Designing a nanobody against the strand face of SecB

The nanobody covers a stretch of beta strands on the protein-export chaperone SecB, where exposed isoleucines lie among lysines and smaller polar side chains. Every structure and outcome below is an unverified prediction, computed rather than measured.

Target sequence: MNKIKQGAFQISSIEIKKFNFEQNPEIKEGDIDKFEFSRTIGAIAQKKDNKEKDKFLVQLDLNIKANNNNKKNIYNISTSIVSLIEFEVKDEQNEFLLNNAVAIMFSYLRPMIAQITMLSGFPPYHLQPVSFEEFKVKIINEK

Starting nanobody: QVQLVESGGGLVQPGRSLRLSCAASGYNGDIMYAAWYRQAPGKQRELVASILIDDFTYYADSVKGRFTISRDNGKNTVYLQMNSLKPEDTAVYYCNVFSESYWGQGTQVTVSS

Co-folded model of the target and the binder:
């Protein structure tokens, strides 16, 4: 029997800082055909000073470009989501678990992107699963 | 297709200033994260400054108070203002946007008498 365990960290805040969806104003009816998608994903974390816990402010950035078969740009999405990630016990290994937090943050963007693309008259774009096991979150010192 | 072009480097005397620019071409999104790195001969590339979505900035200890990073999304450009330059600032400076995805070719900064 599986038990549900509380994870190694808590997400104490989640904020979408930017969500920009822009359609190419010059698209025509015949331009909407098979799409080719490209995307970039990056994450940055700031370690926050705290005597009792390890706290990281994590920023996940995602860009998506949708082009048709003729390389004509159809739409672009730029989004940034920020979360405060807290570990109850200080540990030097905590920063290596931030990729798990990024995976959760990514999952918040998935339904939003599908919905905004569908409601904009396009096929819904479903972000495919991405393995974050080897994803590197860049850590910077708090200033 | 996305290209980053650094400019503004050069040879300057200690104590002078330079402003580096990084122009993104072929990039259609907003710059939500940007950073400047530098690499001196025989050394590893090191983070110098970064700027995040809320305009929060980070600076390496060696440049705090002397360097300022900024961006202008209207021009798809990132800047590094370098004041009170020292010989140890001599390096090739690289910009990076969107974390690890896009890098420029670098611009040489040389500080010497």
């Amino acid at each position: 029997m599986n038990k549900i365990k509380q994870g190694a960290f808590q997400i104490s805040s989640i904020e979408i800082k930017k969500f920009n969806f822009e359609q190419n104003p010059e698209i025509k009816e015949g331009d909407i055909d098979k799409f080719e998608f490209s995307r970039t994903i990056g994450a940055i974390a700031q370690k926050k000073d705290n005597k009792e816990k390890d706290k990281f402010l994590v920023q996940l950035d995602l860009n998506i470009k949708a082009n048709n078969n003729n390389k004509k740009n159809i739409y672009n999405i730029s989004t940034s989501i920020v979360s405060l990630i807290e570990f109850e016990v200080k540990d030097e290994q905590n920063e290596f678990l931030l990729n798990n937090a990024v995976a959760i943050m990514f999952s918040y963007l998935r339904p939003m992107i599908a919905q905004i693309t569908m409601l904009s008259g396009f096929p819904p774009y479903h972000l495919q699963p991405v393995s974050f096991e080897e994803f590197k979150v860049k850590i910077i010192n708090e200033k | 297709q996305v290209q980053l072009v650094e400019s503004g480097g050069g040879l300057v005397q200690p104590g002078r200033s330079l402003r580096l620019s990084c122009a993104a071409s072929g990039y259609n999104g907003d710059i939500m994260y940007a950073a400047w790195y530098r690499q001196a001969p025989g050394k590893q590339r090191e983070l110098v400054a970064s700027i995040l979505i809320d305009d929060f900035t980070y600076y390496a200890d060696s440049v705090k108070g002397r360097f300022t990073i900024s961006r202008d999304n209207g021009k798809n450009t990132v800047y590094l203002q370098m004041n009170s330059l020292k010989p140890e600032d001599t390096a090739v400076y690289y910009c990076n946007v969107f974390s690890e995805s896009y890098w420029g070719q670098g611009t040489q900064v040389t500080v010497s008498s």

Residues are numbered sequentially along each chain, not by an antibody scheme. All replacements are in the nanobody. Each candidate is built on and compared with the reference, meaning the best design so far.

1. F56W+F98L replaces two phenylalanines: F56 in CDR2 rests against target Q46, and F98 in CDR3 covers target T40, D61 and N63. Predicted binding is reduced, and the pair is dropped. W56 still meets Q46, but L98 only grazes T40, so leucine may lack the necessary reach.

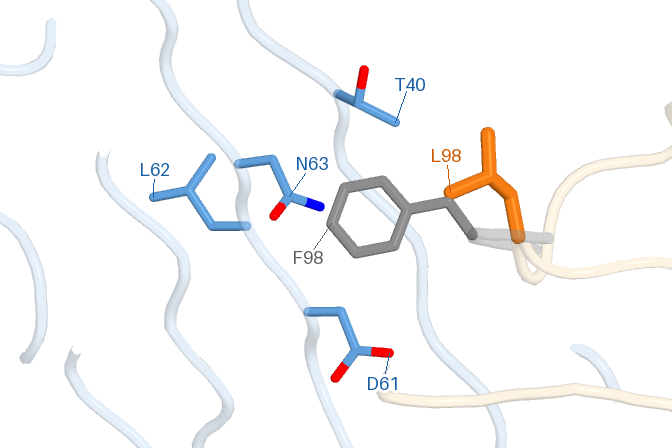
F98L beside target T40, D61 and N63, with the old side chain gray, the new one orange and target residues blue. Dashes in these pictures mark polar contacts in a single prediction; the text goes by what most predictions agree on, which may be fewer bonds.

2. E100D shortens a CDR3 glutamate that only brushes target K138. Predicted binding is essentially unchanged, so the reference stays. D100 forms a salt bridge with K138, but an exposed charge pair may gain little over contact with water.

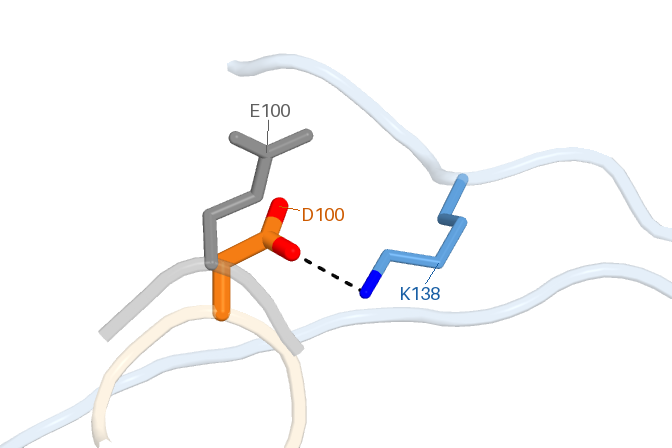
E100D next to target K138.

3. L52G+F56Q alters CDR2, where L52 lies against target I44, Q46 and Q59, and F56 against Q46. The result is a large predicted loss, and neither is kept. The nanobody can no longer be placed reliably, plausibly because so much nonpolar surface disappears and glycine loosens the loop.

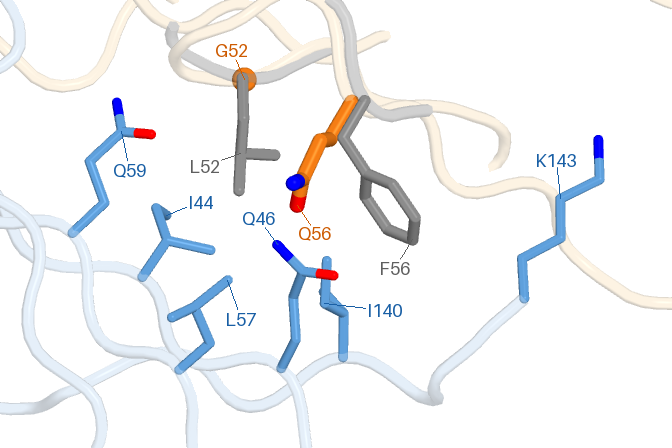
L52G+F56Q superimposed on the reference pose, near target I44, Q46 and Q59.

4. Y59K puts lysine at a CDR2 position with no consistent target contact. It is computed to be neutral and is left behind. The lysine finds no lasting partner either, which probably explains the indifference.

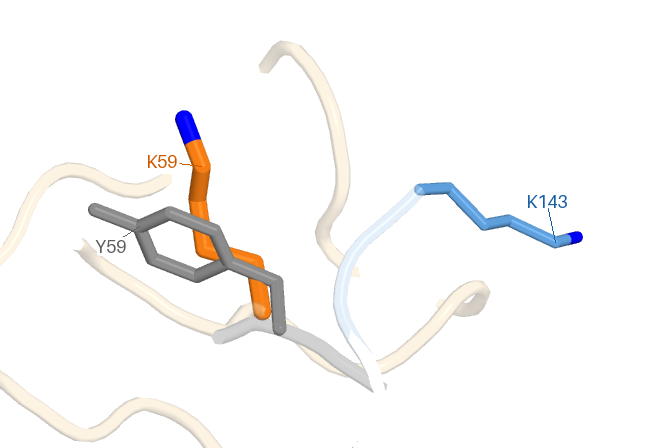
Y59K shown with target K143.

5. L52I swaps the leucine against target I44, Q46 and Q59 for its isomer. The modelled interface deteriorates sharply, so leucine stays. No dependable binding arrangement emerges. Since size and hydrophobicity hardly change, the likely problem is isoleucine's branch next to the backbone.

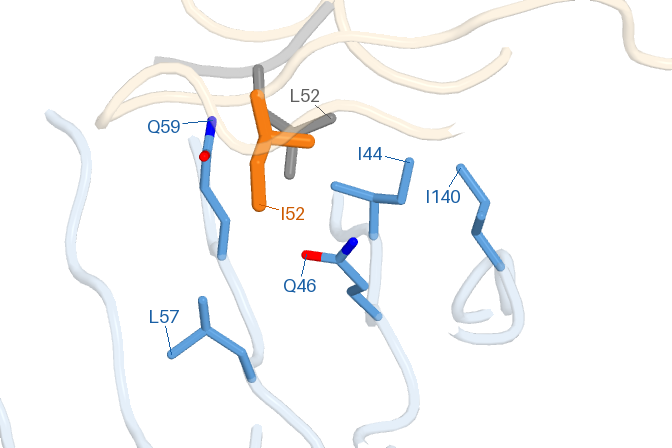
L52I among target I44, Q46, L57 and Q59.

6. E100W puts a large aromatic in place of the glutamate skimming target K138. This is computed to be strongly unfavorable and is discarded. The nanobody's placement becomes uncertain. Given that aspartate is tolerated, the added bulk, the lost negative charge or both may be responsible.

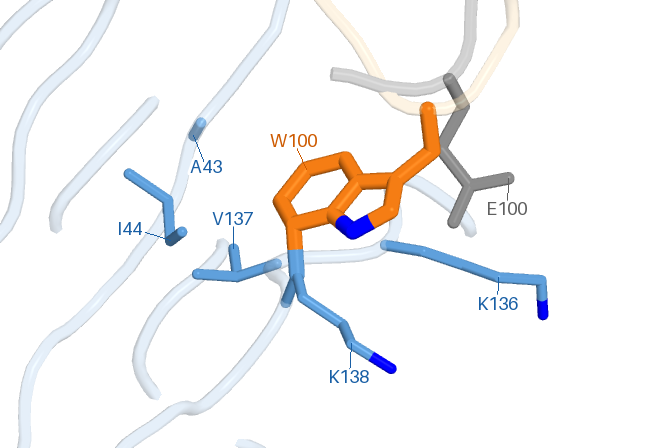
E100W near target A43, I44, K136 and K138.

7. Y59W+F98M changes the tyrosine that has no regular partner and the phenylalanine over target T40, D61 and N63. The modelled interface improves, and this becomes the reference. M98 lies along target T40, I41 and D61, framework L47 picks up target I140, and W59 still makes no stable contact. Methionine's long, flexible chain may follow the strands better than phenylalanine or leucine, although neither replacement is tested alone.

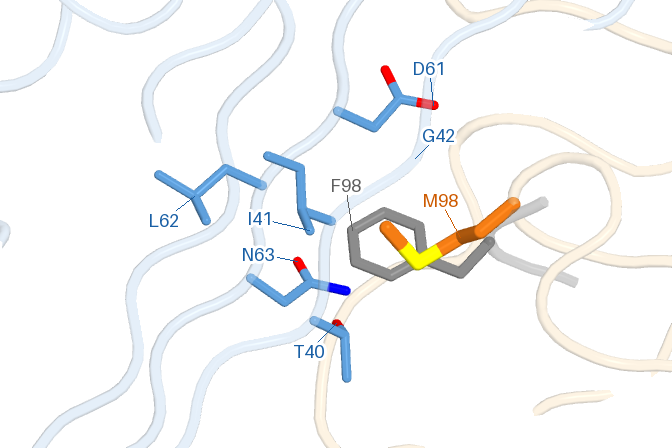
F98M over target T40, I41, D61 and N63.

8. L52W+E100D enlarges the leucine now touching target Q46, Q59 and I140, and shortens the glutamate now salt-bridged to target K138. There is a predicted gain, and both carry forward. W52 adds target I44 and A45 to leucine's contacts, while D100 keeps the bridge. In CDR3, S99 meets target G42, and S101 and Y102 hydrogen-bond to the target's I41 backbone and T40, respectively. Because E100D alone is neutral in the starting design, the broad tryptophan ring is the likelier contributor.

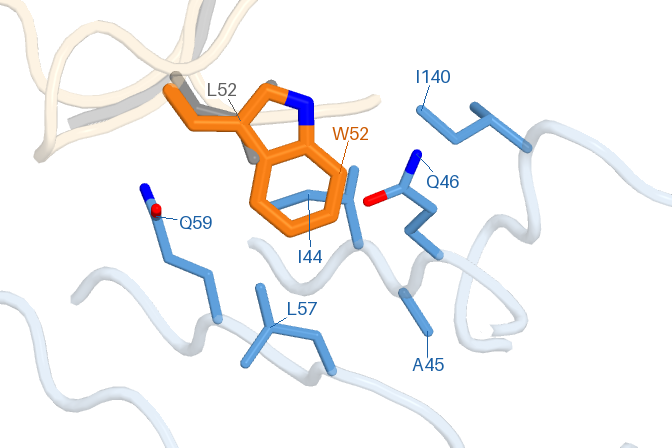
L52W against target I44, A45, Q46, Q59 and I140.

9. G29Q+Y58T extends a CDR1 glycine that scarcely reaches target S78 and trims a CDR2 tyrosine lying on target I140 and N141. Predicted binding holds level, and the pair is not adopted. Q29 hydrogen-bonds to target N63, S78 and the I77 backbone, and touches N76. However, T58 retains only I140, and nanobody S101 loses its hydrogen bond, so gains and losses may cancel.

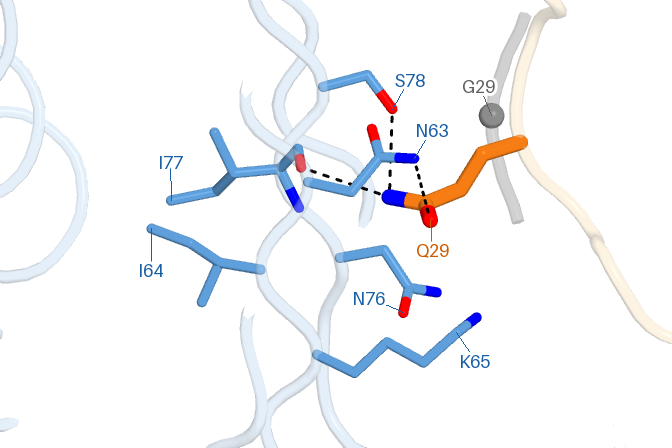
G29Q beside target N63, N76, I77 and S78.

10. Y33H puts a smaller, more polar ring where CDR1 leans on target I44. A predicted loss follows, so tyrosine remains. H33 still touches I44, and nanobody N28 and D30 gain contacts, but M98 and S99 lose target L62 and G42, respectively. Histidine may cover the isoleucine less well and shift how the loops sit.

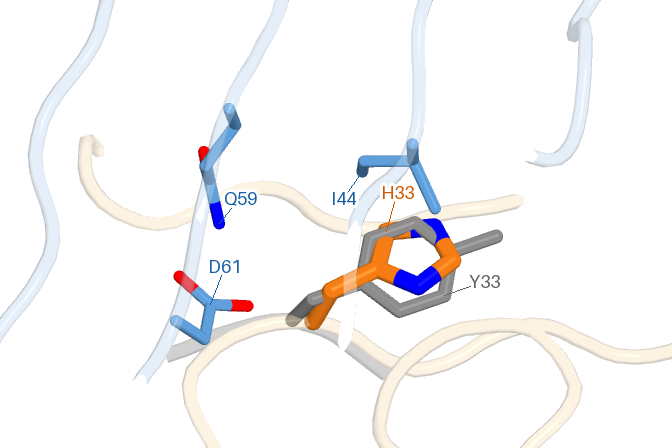
Y33H with target I44, Q59 and D61.

11. Y58W enlarges the aromatic resting on target I140 and N141. Predicted binding is improved, making this the new reference. W58 keeps both contacts and adds a hydrogen bond to N141. Tryptophan probably suits this spot by offering a wide nonpolar face together with a hydrogen-bond donor.

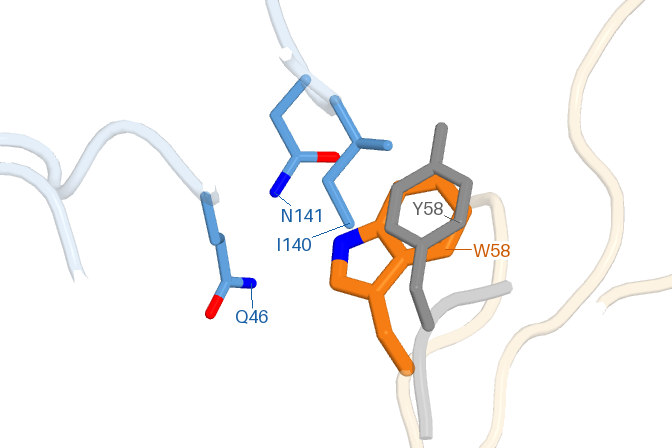
Y58W alongside target Q46, I140 and N141.

12. M32R+W52Q replaces the CDR1 methionine lying among target K18, D61, T79 and S80, and the tryptophan spanning target I44, A45, Q46 and Q59. Predicted binding is greatly reduced, and the reference stands. There is no trustworthy complex to inspect. Arginine may be repelled by K18, and glutamine gives up the ring's surface, but their effects cannot be separated.

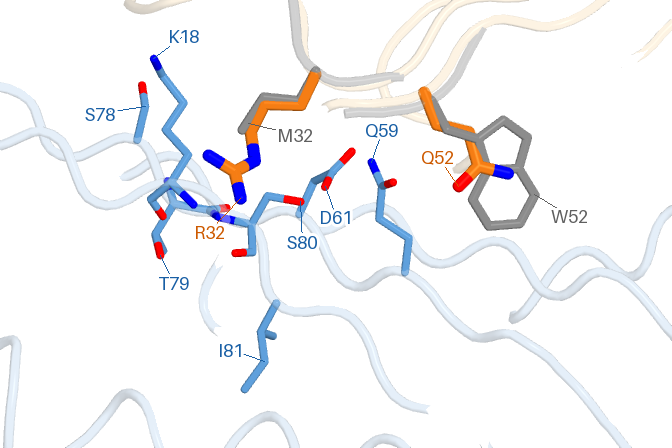
M32R+W52Q superimposed on the reference pose, with target K18, Q59, D61 and S80.

13. S99K lengthens a CDR3 serine that touches target G42 and I44 and hydrogen-bonds to the A43 backbone. The modelled interface is about as good as before, so serine stays. K99 contacts all three residues plus target K138, and nanobody N28 and M32 gain backbone hydrogen bonds. Losses seem to offset this: the bond to A43 goes, as do those from nanobody Y37 to K138 and W58 to target N141.

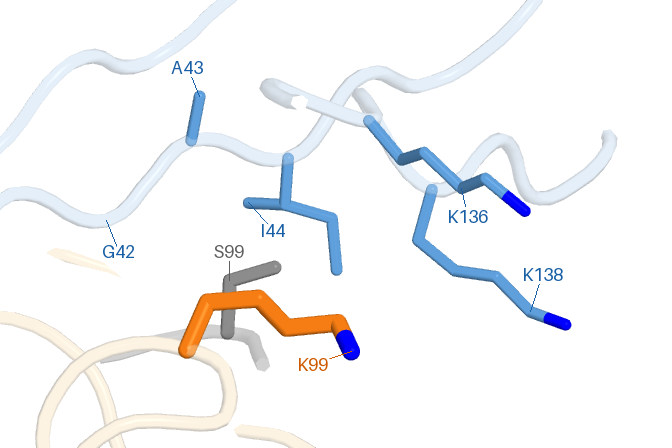
S99K near target G42, A43, I44 and K138.

14. Y27W+Y33L changes two CDR1 tyrosines, the first hydrogen-bonded to target N63 and the second against target I44. The pair is computed to be unfavorable and is set aside. W27 hardly reaches N63, while L33 keeps I44 and gains a backbone hydrogen bond to target D61. Framework Y37 and L47 lose their earlier interactions. The missing N63 bond could matter, as could shrinking position 33, in line with Y33H.

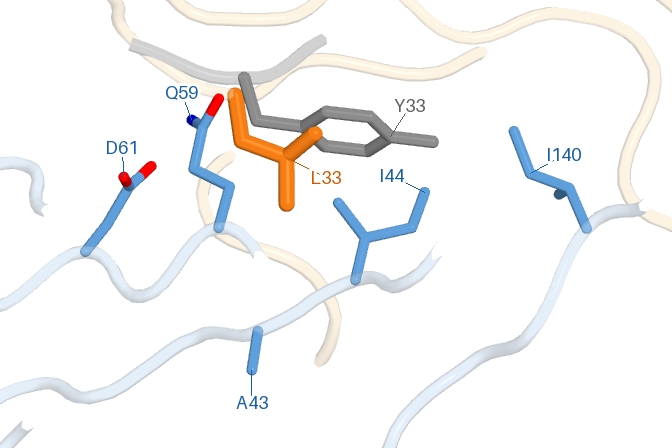
Y33L next to target I44, Q59 and D61.

15. S99Q+Y102E alters the serine bonded to the target's A43 backbone and the CDR3 tyrosine that both rests on and hydrogen-bonds to target T40. The predicted loss is large, and neither is retained. Q99 preserves the A43 bond, but E102 has no steady partner, and nanobody Y37 loses its bond to target K138. Since position 99 tolerates lysine, removing the tyrosine is a plausible cause, though it is not isolated.

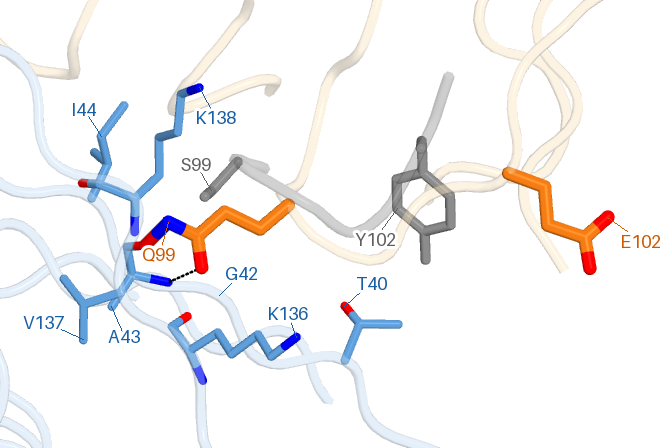
S99Q+Y102E with target T40, G42, A43 and K138.

The best design overall is candidate 11, which carries L52W+Y58W+Y59W+F98M+E100D. Its predicted binding is greatly improved over the start, and its interface is modelled with confidence.

Final nanobody: QVQLVESGGGLVQPGRSLRLSCAASGYNGDIMYAAWYRQAPGKQRELVASIWIDDFTWWADSVKGRFTISRDNGKNTVYLQMNSLKPEDTAVYYCNVMSDSYWGQGTQVTVSS

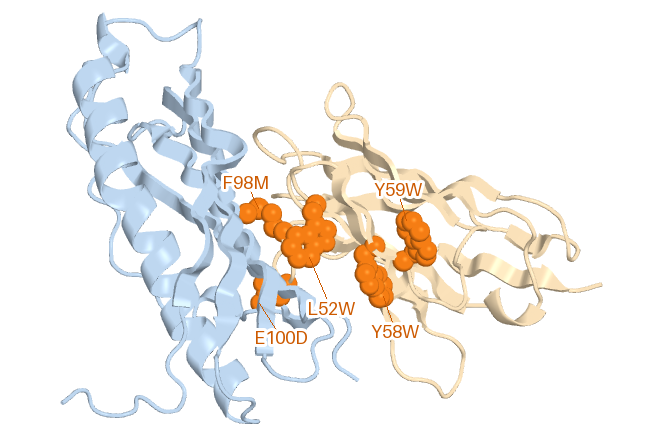
The final complex, with SecB pale blue, the nanobody pale orange and side chains that differ from the start as orange spheres.

For this face of SecB, the predictions favor broad aromatic surfaces in CDR2: tryptophan at nanobody position 52 across target I44 to Q46 and Q59, and tryptophan at 58 against target I140 and N141. They also favor keeping tyrosine at 33 over target I44. In CDR3, the preferred combination has methionine at 98 and tyrosine at 102 around target T40, although that evidence comes from paired replacements. W59 arrives with M98 and has no demonstrated role of its own.

Around these contacts, the modelled nanobody pairs D30 and D54 with target K18 and K17, and sets I53 against both lysines, though none of these three positions is varied. Either acidic residue serves at nanobody position 100, near target K138.

The predictions argue most clearly against isoleucine at 52 and tryptophan at 100, and also against histidine at 33. Paired results add caution about glycine or glutamine at 52, arginine at 32, leucine at 98, glutamate at 102, and giving up Y27's hydrogen bond. They favor new contacts that leave the existing ones intact, since additions at 29 and 99 come with losses elsewhere and no net predicted gain.